# Interface mutations in a minibinder directed at ribonuclease VapC

An aspartate set among the arginines of a helix distinguished the site on the target, ribonuclease VapC from Halobacteria. The starting design, an 86-residue minibinder, faced this site with its second and third helices.

Target sequence: MTESYVFDTEAIIAFLYDEPGHDVVADLLKAVFDGDTTGYLAETNACEVLYLVARFEGAEDDTPTTESLRLADRDLRSLERRGLTLARADWRLAAEVKADGHISLADAHAVALADEHDATLLVGGDDDFDDLPVDVDVSRFRTGSG

Starting binder sequence: PLTAEEAKREIDAIMAEFRKSRARYRRAKRRDPGDERADREFRKARRSALRQLDMIEREMEAGPDKAGAREVERYVEEKGEELYNP

The predicted pose of the binder on its target:
């Protein structure tokens, strides 16, 4: 089968802001942009990227502004135009994952999306993806203790 | 008021400056993959370019030439894709 990845919020933020592991994410996104692999972003993770970027680029107290929302939206539109597929996960499966696990709601959607596409879920270092009710390959883009 | 031709020239200049910053970044990372200062400088360059492109779009939208504003919007979308190639 074709190699494919689902990126979580933390992966996209690391790419946009050069946080630890950003070079790993950048290499995978380049493969997506070049058409060598398929890359997905769950709409719930896209939502998180948008509001996090809008806050980062917002006013001094991190309040979003019209400008920061436009810039955040541009980031997502540009990634999508380059080939990253923003997709809706099966929300019922995501609910099952959320109920059974210790991961965020957005990442539960990412797990469901990865299961749907037989894709590798690319995540940061802190979330607990052990004991998922589905058989999804999880890859971490940054090293952490544990 | 900014013409579409003038806007495109400004966009090209912004992207040229970005490419200079990216070249510096790539050299720094080849010398030292862990160069966190280079990471921060590149992030600033990318975010600065994005804000400048947005300002040009806003200026065109505020002007009388609606077709020119749409032409500039498409140009920014096309040229700005490169900002996501570190």
């Amino acid at each position: 089968m074709t190699e494919s990845y689902v990126f979580d919020t933390e992966a996209i933020i690391a790419f946009l802001y050069d946080e630890p592991g950003h070079d790993v994410v950048a290499d995978l996104l380049k493969a997506v942009f070049d058409g060598d692999t398929t890359g997905y972003l769950a709409e719930t993770n896209a939502c998180e990227v948008l509001y996090l970027v809008a806050r980062f680029e917002g006013a001094e107290d991190d309040t979003p502004t019209t400008e920061s929302l436009r810039l955040a939206d541009r980031d997502l539109r540009s990634l999508e135009r380059r080939g990253l597929t923003l997709a809706r996960a099966d929300w019922r499966l995501a609910a099952e994952v959320k109920a059974d696990g210790h991961i965020s709601l957005a990442d539960a959607h990412a797990v469901a999306l990865a299961d749907e596409h037989d894709a590798t879920l690319l995540v940061g270092g802190d979330d607990d993806f052990d004991d998922l009710p589905v058989d999804v390959d999880v890859s971490r883009f940054r090293t952490g203790s544990g | 008021p900014l013409t579409a031709e003038e806007a495109k020239r400004e966009i090209d200049a912004i992207m040229a400056e970005f490419r200079k910053s990216r070249a510096r970044y790539r050299r720094a990372k080849r010398r030292d993959p862990g160069d966190e200062r280079a990471d921060r400088e590149f992030r600033k360059a990318r975010r600065s370019a994005l804000r400048q492109l947005d300002m040009i779009e806003r200026e065109m939208e505020a002007g009388p030439d609606k077709a020119g504003a749409r032409e500039v919007e498409r140009y920014v979308e096309e040229k700005g894709e490169e900002l996501y190639n570190p």

All structures and effects on binding were computed, not measured, and may be mistaken. Each mutant carried one change to the current lead, the best binder up to that point.

## Polar positions on the three helices

The first mutant had aspartate in place of Glu81, a third-helix residue that formed a salt bridge with target Arg81 and met target Arg82 through packing and a backbone hydrogen bond. It was predicted to be a stronger binder than the starting design and became the current lead. Aspartate kept both partners and added a hydrogen bond to target Ser78. The shorter side chain probably placed its carboxylate where it could reach serine and arginine together.

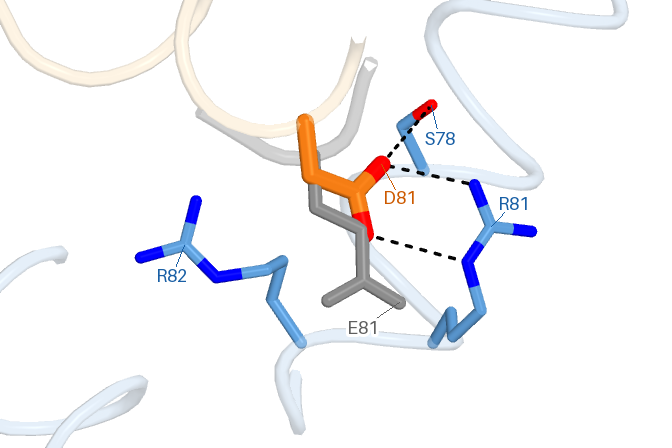
Aspartate (orange) in place of Glu81 (gray), with target Ser78, Arg81 and Arg82 (blue). Only one of the repeated predictions is pictured each time, with dashes for its possible hydrogen bonds; the description keeps to bonds found in a majority of the models.

Binder Arg47, on the second helix, formed salt bridges with target Glu57 and Asp75, the aspartate among the arginines. When phenylalanine was introduced in its place, predicted binding was greatly weakened. No reliable pose emerged. An aromatic ring presumably left these acids without a compensating charge.

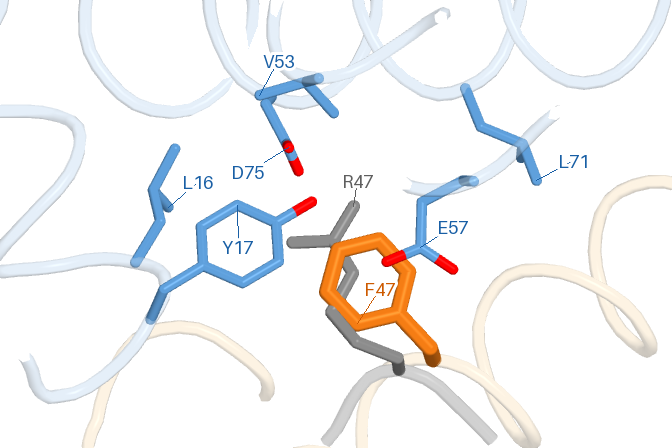
Phenylalanine in place of Arg47, with target Leu16, Tyr17, Val53, Glu57, Leu71 and Asp75.

Glu10, on the binder's first helix, had no steady contact with the target. When glutamine was modeled in its place, the stability of the complex was essentially unaffected, and the mutation was not kept. Glutamine found no partner either, suggesting that this charge lay too far away to matter.

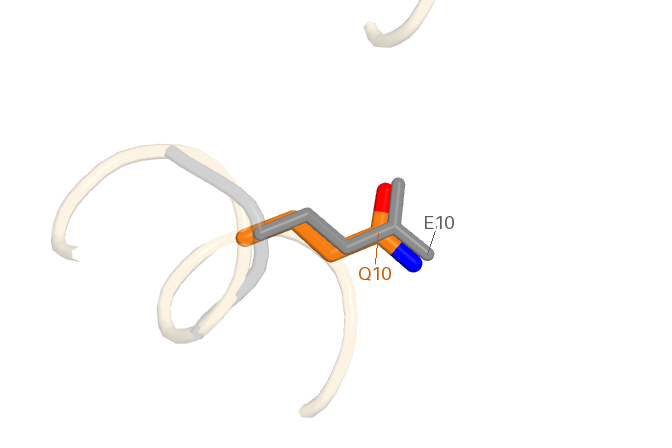
Glutamine in place of Glu10, with no target residue close enough to be drawn.

## Along the target's arginine-rich helix

Arginine in place of Leu50 altered a second-helix residue that rested against target Arg74. The mutant's affinity was estimated to be far lower than that of the current lead. Its position on the target was uncertain. Leucine can lie along the hydrocarbon stem of an arginine, whereas the replacement probably brought repulsion and extra length to an already positive surface.

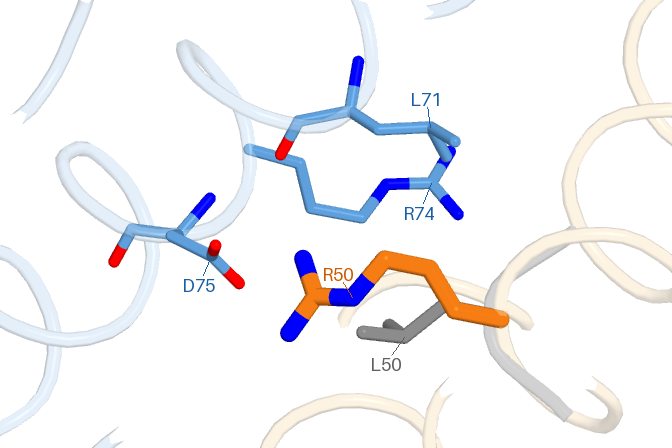
Arginine in place of Leu50, laid onto the current lead's pose, with target Leu71, Arg74 and Asp75.

On the third helix, binder Glu77 formed salt bridges with target Arg77 and Arg81. With glutamine in its place, binding was expected to decrease relative to the current lead. Glutamine still lay against target Arg81, but the bridges disappeared, as did the contact of binder Pro86 with target Phe15. Because the amide is about the size of the acid, loss of charge was the likely cause.

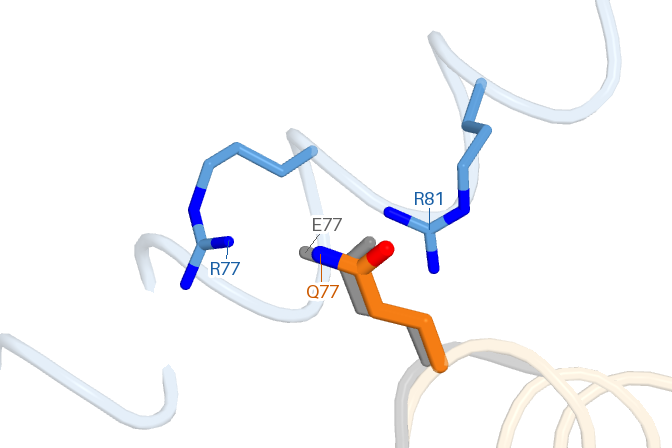
Glutamine in place of Glu77, with target Arg77 and Arg81.

## The length of the second helix

Binder Arg46 formed hydrogen bonds to the backbone of target Phe15 and Leu16. Glutamate in its place appeared strongly unfavorable to predicted binding. The mutant could not be placed with confidence. Arginine probably donated its hydrogen bonds to backbone carbonyl oxygens, which a carboxylate would tend to repel.

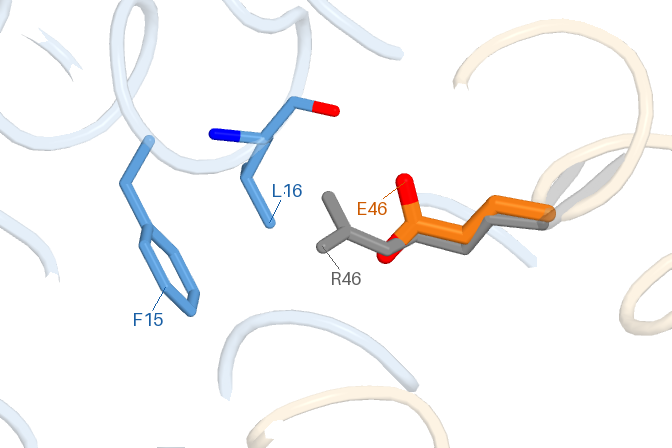
Glutamate in place of Arg46, laid onto the current lead's pose, with target Phe15 and Leu16.

A mutant was next built with histidine in place of Arg51, which had paired with target Glu57 and leaned on target Leu71. It was predicted to be the weaker binder. Histidine gave up these contacts for a hydrogen bond to target Glu67. A shorter, mostly neutral ring was apparently a poor substitute for a charge able to reach target Glu57.

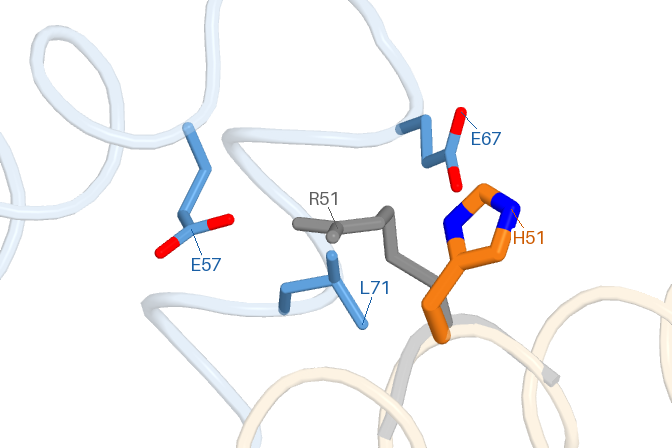
Histidine in place of Arg51, with target Glu57, Glu67 and Leu71.

Binder Leu53 only grazed target Arg74. When phenylalanine was modeled in its place, the complex was greatly destabilized. The ring made equally marginal contact, while binder Arg46 lost its hydrogen bond to the backbone of target Phe15. Added bulk may have shifted the helix, but the local contacts did not explain so large an effect.

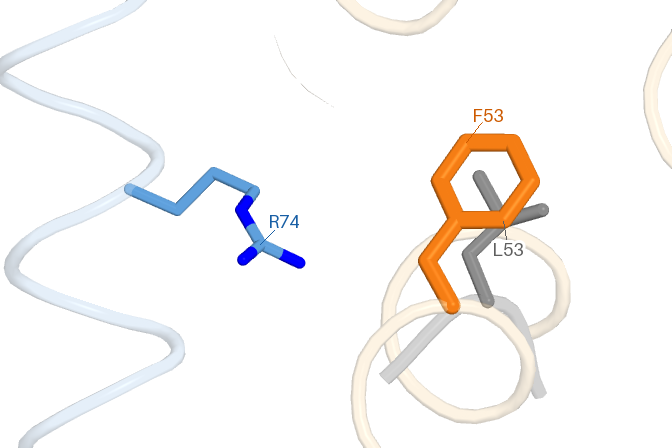
Phenylalanine in place of Leu53, with target Arg74.

Leucine in place of Asp39 removed a side chain that touched and hydrogen-bonded to target His22 while lying against the like-charged target Asp18. Affinity was estimated to be far below that of the current lead. Leucine still met target Asp18 but no longer engaged the histidine, and binder Arg46 again lost its bond to target Phe15. New contacts joined binder Tyr25, Arg43 and Arg51 to target Asp18, Tyr17 and Glu67, respectively. The lost hydrogen bonds seemingly outweighed both these gains and the relief of repulsion.

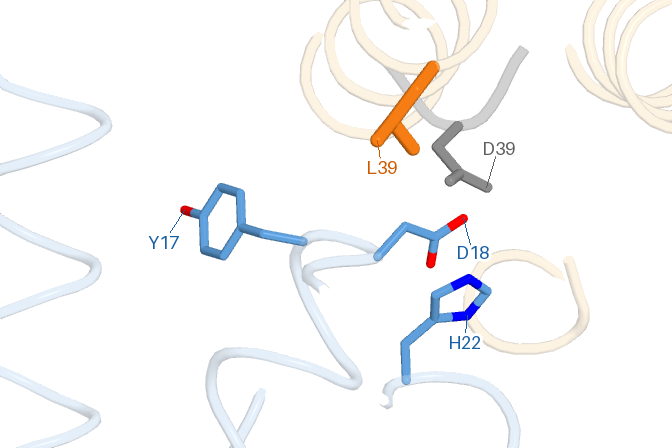
Leucine in place of Asp39, with target Tyr17, Asp18 and His22.

The binder's own Glu57 formed a salt bridge with target Arg74. With aspartate in its place, binding was expected to increase, and this mutant became the current lead. Aspartate kept the bridge and also packed against the arginine. Binder Asp54 gained a bridge to the same arginine and was no longer close to the like charge of target Glu67, while binder Leu50 reached target Leu71. The shorter acid may have let the helix settle more closely.

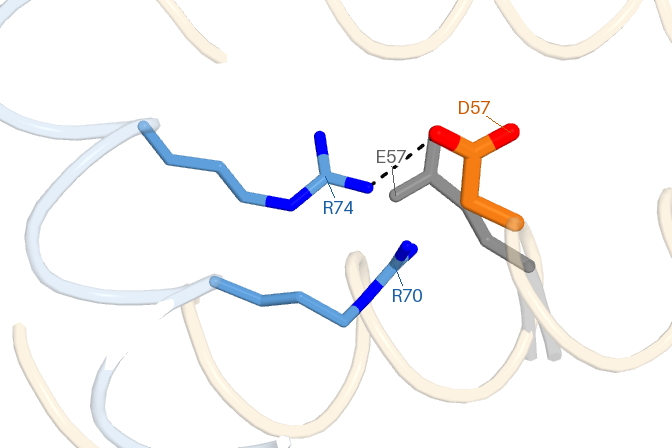
Aspartate in place of binder Glu57, with target Arg70 and Arg74.

Binder Leu50 now lay against both target Leu71 and Arg74. Glycine in its place seemed highly unfavorable to computed binding. No dependable arrangement of the complex was found. Glycine removes the packing surface and tends to loosen helices, so this result and the earlier arginine together suggested a need for a nonpolar side chain here.

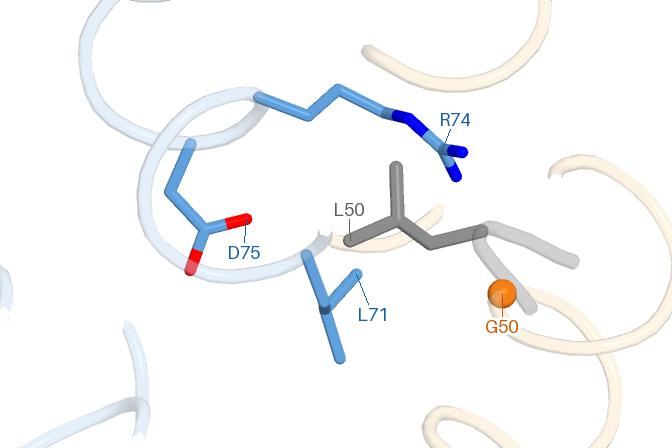
Glycine in place of Leu50, with target Leu71, Arg74 and Asp75.

## The flanks of the site and a binder loop

Another mutant was built with glutamine in place of Asp81, which had polar contacts with target Ser78, Arg81 and Arg82. It was predicted to be by far the weaker binder. Glutamine still touched the arginines but made neither the salt bridge nor the hydrogen bonds. The order of aspartate, then glutamate, then glutamine suggested that both short reach and negative charge mattered.

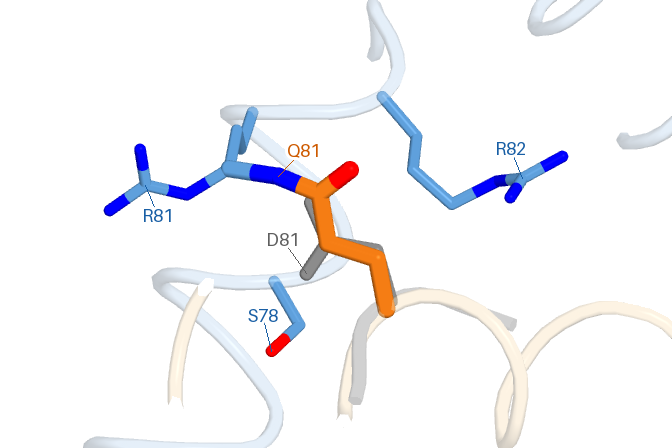
Glutamine in place of Asp81, with target Ser78, Arg81 and Arg82.

In the current lead, Arg46 was hydrogen-bonded to the backbone of target Phe15. When tyrosine was introduced in its place, predicted binding was essentially unchanged, and arginine was retained. Tyrosine packed against target Leu16 and bonded to its backbone. Elsewhere, target Glu67 gained a salt bridge with binder Arg58 but came near binder Asp54. Unlike glutamate, tyrosine can donate a hydrogen bond, which may have mattered more here than positive charge.

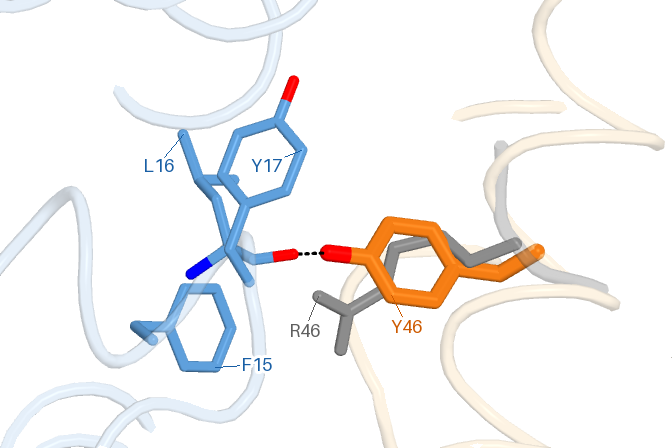
Tyrosine in place of Arg46, with target Phe15, Leu16 and Tyr17.

Pro64, in the loop between the binder's second and third helices, made no lasting contact with the target. When aspartate was modeled in its place, the complex was about as stable as before, and proline was kept. Aspartate also stayed clear of the target, consistent with a tolerant position outside the interface.

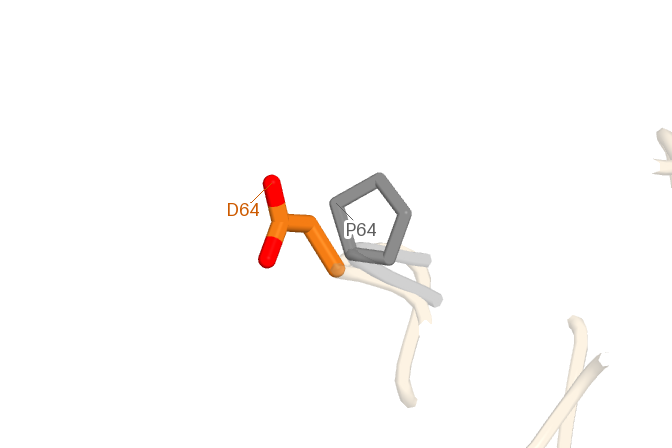
Aspartate in place of Pro64, with no target residue near enough to be shown.

## Around target Phe15 to Asp18

Valine in place of Arg43 changed a second-helix residue that lay against target Tyr17. Affinity was estimated to be far higher than that of the current lead, and the mutation was carried forward. Valine packed against target Tyr17 and Asp18, binder Tyr25 gained a hydrogen bond to that aspartate, and binder Arg47 added packing against target Glu57, although binder Asp54 again approached target Glu67. The arginine had formed no salt bridge, so a compact nonpolar group probably fitted better. The Tyr25 bond had also appeared with leucine in place of Asp39 and was therefore no guarantee of improvement.

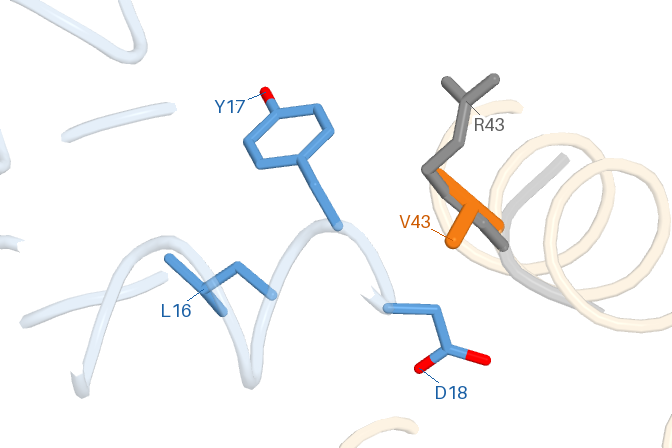
Valine in place of Arg43, with target Leu16, Tyr17 and Asp18.

One helical turn away, binder Arg46 now bonded to the backbone of both target Phe15 and Leu16. With isoleucine in its place, binding was expected to fall far below that of the current lead. The bound position could not be established. Like glutamate, and unlike arginine or tyrosine, isoleucine has no side-chain hydrogen-bond donor, which was the likely deficiency.

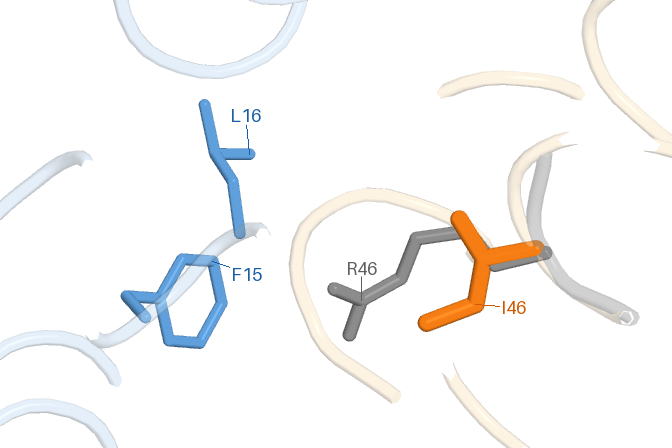
Isoleucine in place of Arg46, laid onto the current lead's pose, with target Phe15 and Leu16.

Binder Tyr84, at the end of the third helix, nestled among target Phe15, Leu16, Asp75 and Ser78 and hydrogen-bonded to the aspartate. Arginine in its place appeared very unfavorable to predicted binding. The binder adopted a different pose, in which the arginine had no steady partner. Although it might have paired with target Asp75, a flexible cation probably suited neither the nonpolar patch nor the target's nearby arginines.

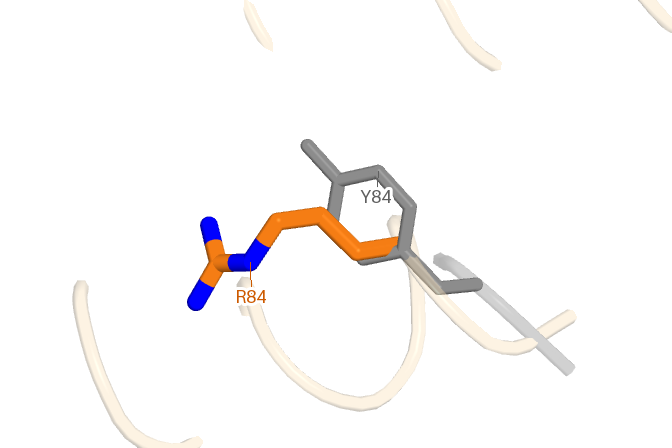
Arginine in place of Tyr84, with the current lead laid onto the mutant's pose and no target residue close enough to be drawn.

A further mutant was built with glycine in place of Tyr84, removing the side chain that spanned target Phe15, Leu16, Asp75 and Ser78. It was predicted to be much the weaker binder. No trustworthy pose was obtained. Loss of tyrosine was thus costly even without added charge, although neither mutant separated the contribution of the ring from that of its hydroxyl.

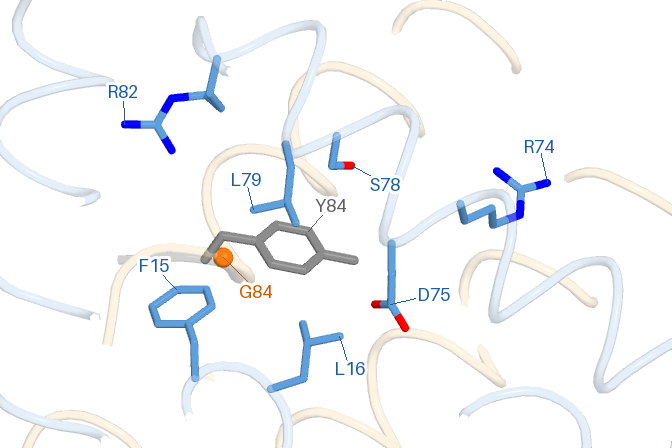
Glycine in place of Tyr84, laid onto the current lead's pose, with target residues including Phe15, Leu16, Asp75 and Ser78.

## The whole interface

The best design carried valine in place of Arg43 and aspartate in place of both Glu57 and Glu81. Its predicted binding ranked far above that of the starting design, and its interface was modeled with confidence.

Final binder sequence: PLTAEEAKREIDAIMAEFRKSRARYRRAKRRDPGDERADREFVKARRSALRQLDMIDREMEAGPDKAGAREVERYVEEKGDELYNP

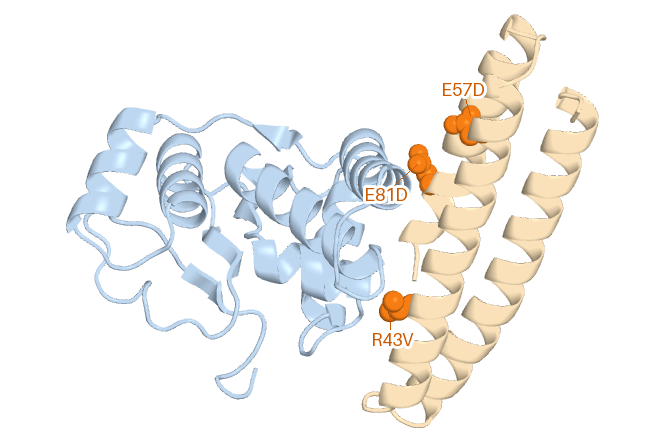
The final complex, with the target pale blue, the binder pale orange and the side chains that differ from the start as orange spheres.

Opposite the target's arginines, the predictions favored acids: aspartate over glutamate at binder positions 57 and 81, and glutamate over glutamine at 77. Opposite target Glu57 and Asp75, they favored binder Arg47 and Arg51. Packing appeared to rest on binder Leu50 against target Leu71 and Arg74, and on binder Tyr84 between the nonpolar patch and target Asp75. Along target Phe15 to His22, the preferred binder residues were a compact valine at 43, a long hydrogen-bond donor such as arginine or tyrosine at 46, and aspartate at 39 despite the neighboring like charge.

The predictions argued against neutralizing the interface acids, replacing the arginines at 47 and 51, putting glycine or arginine at 50 or 84, or enlarging binder Leu53 to phenylalanine. The changes tried outside the interface, at binder positions 10 and 64, made little computed difference.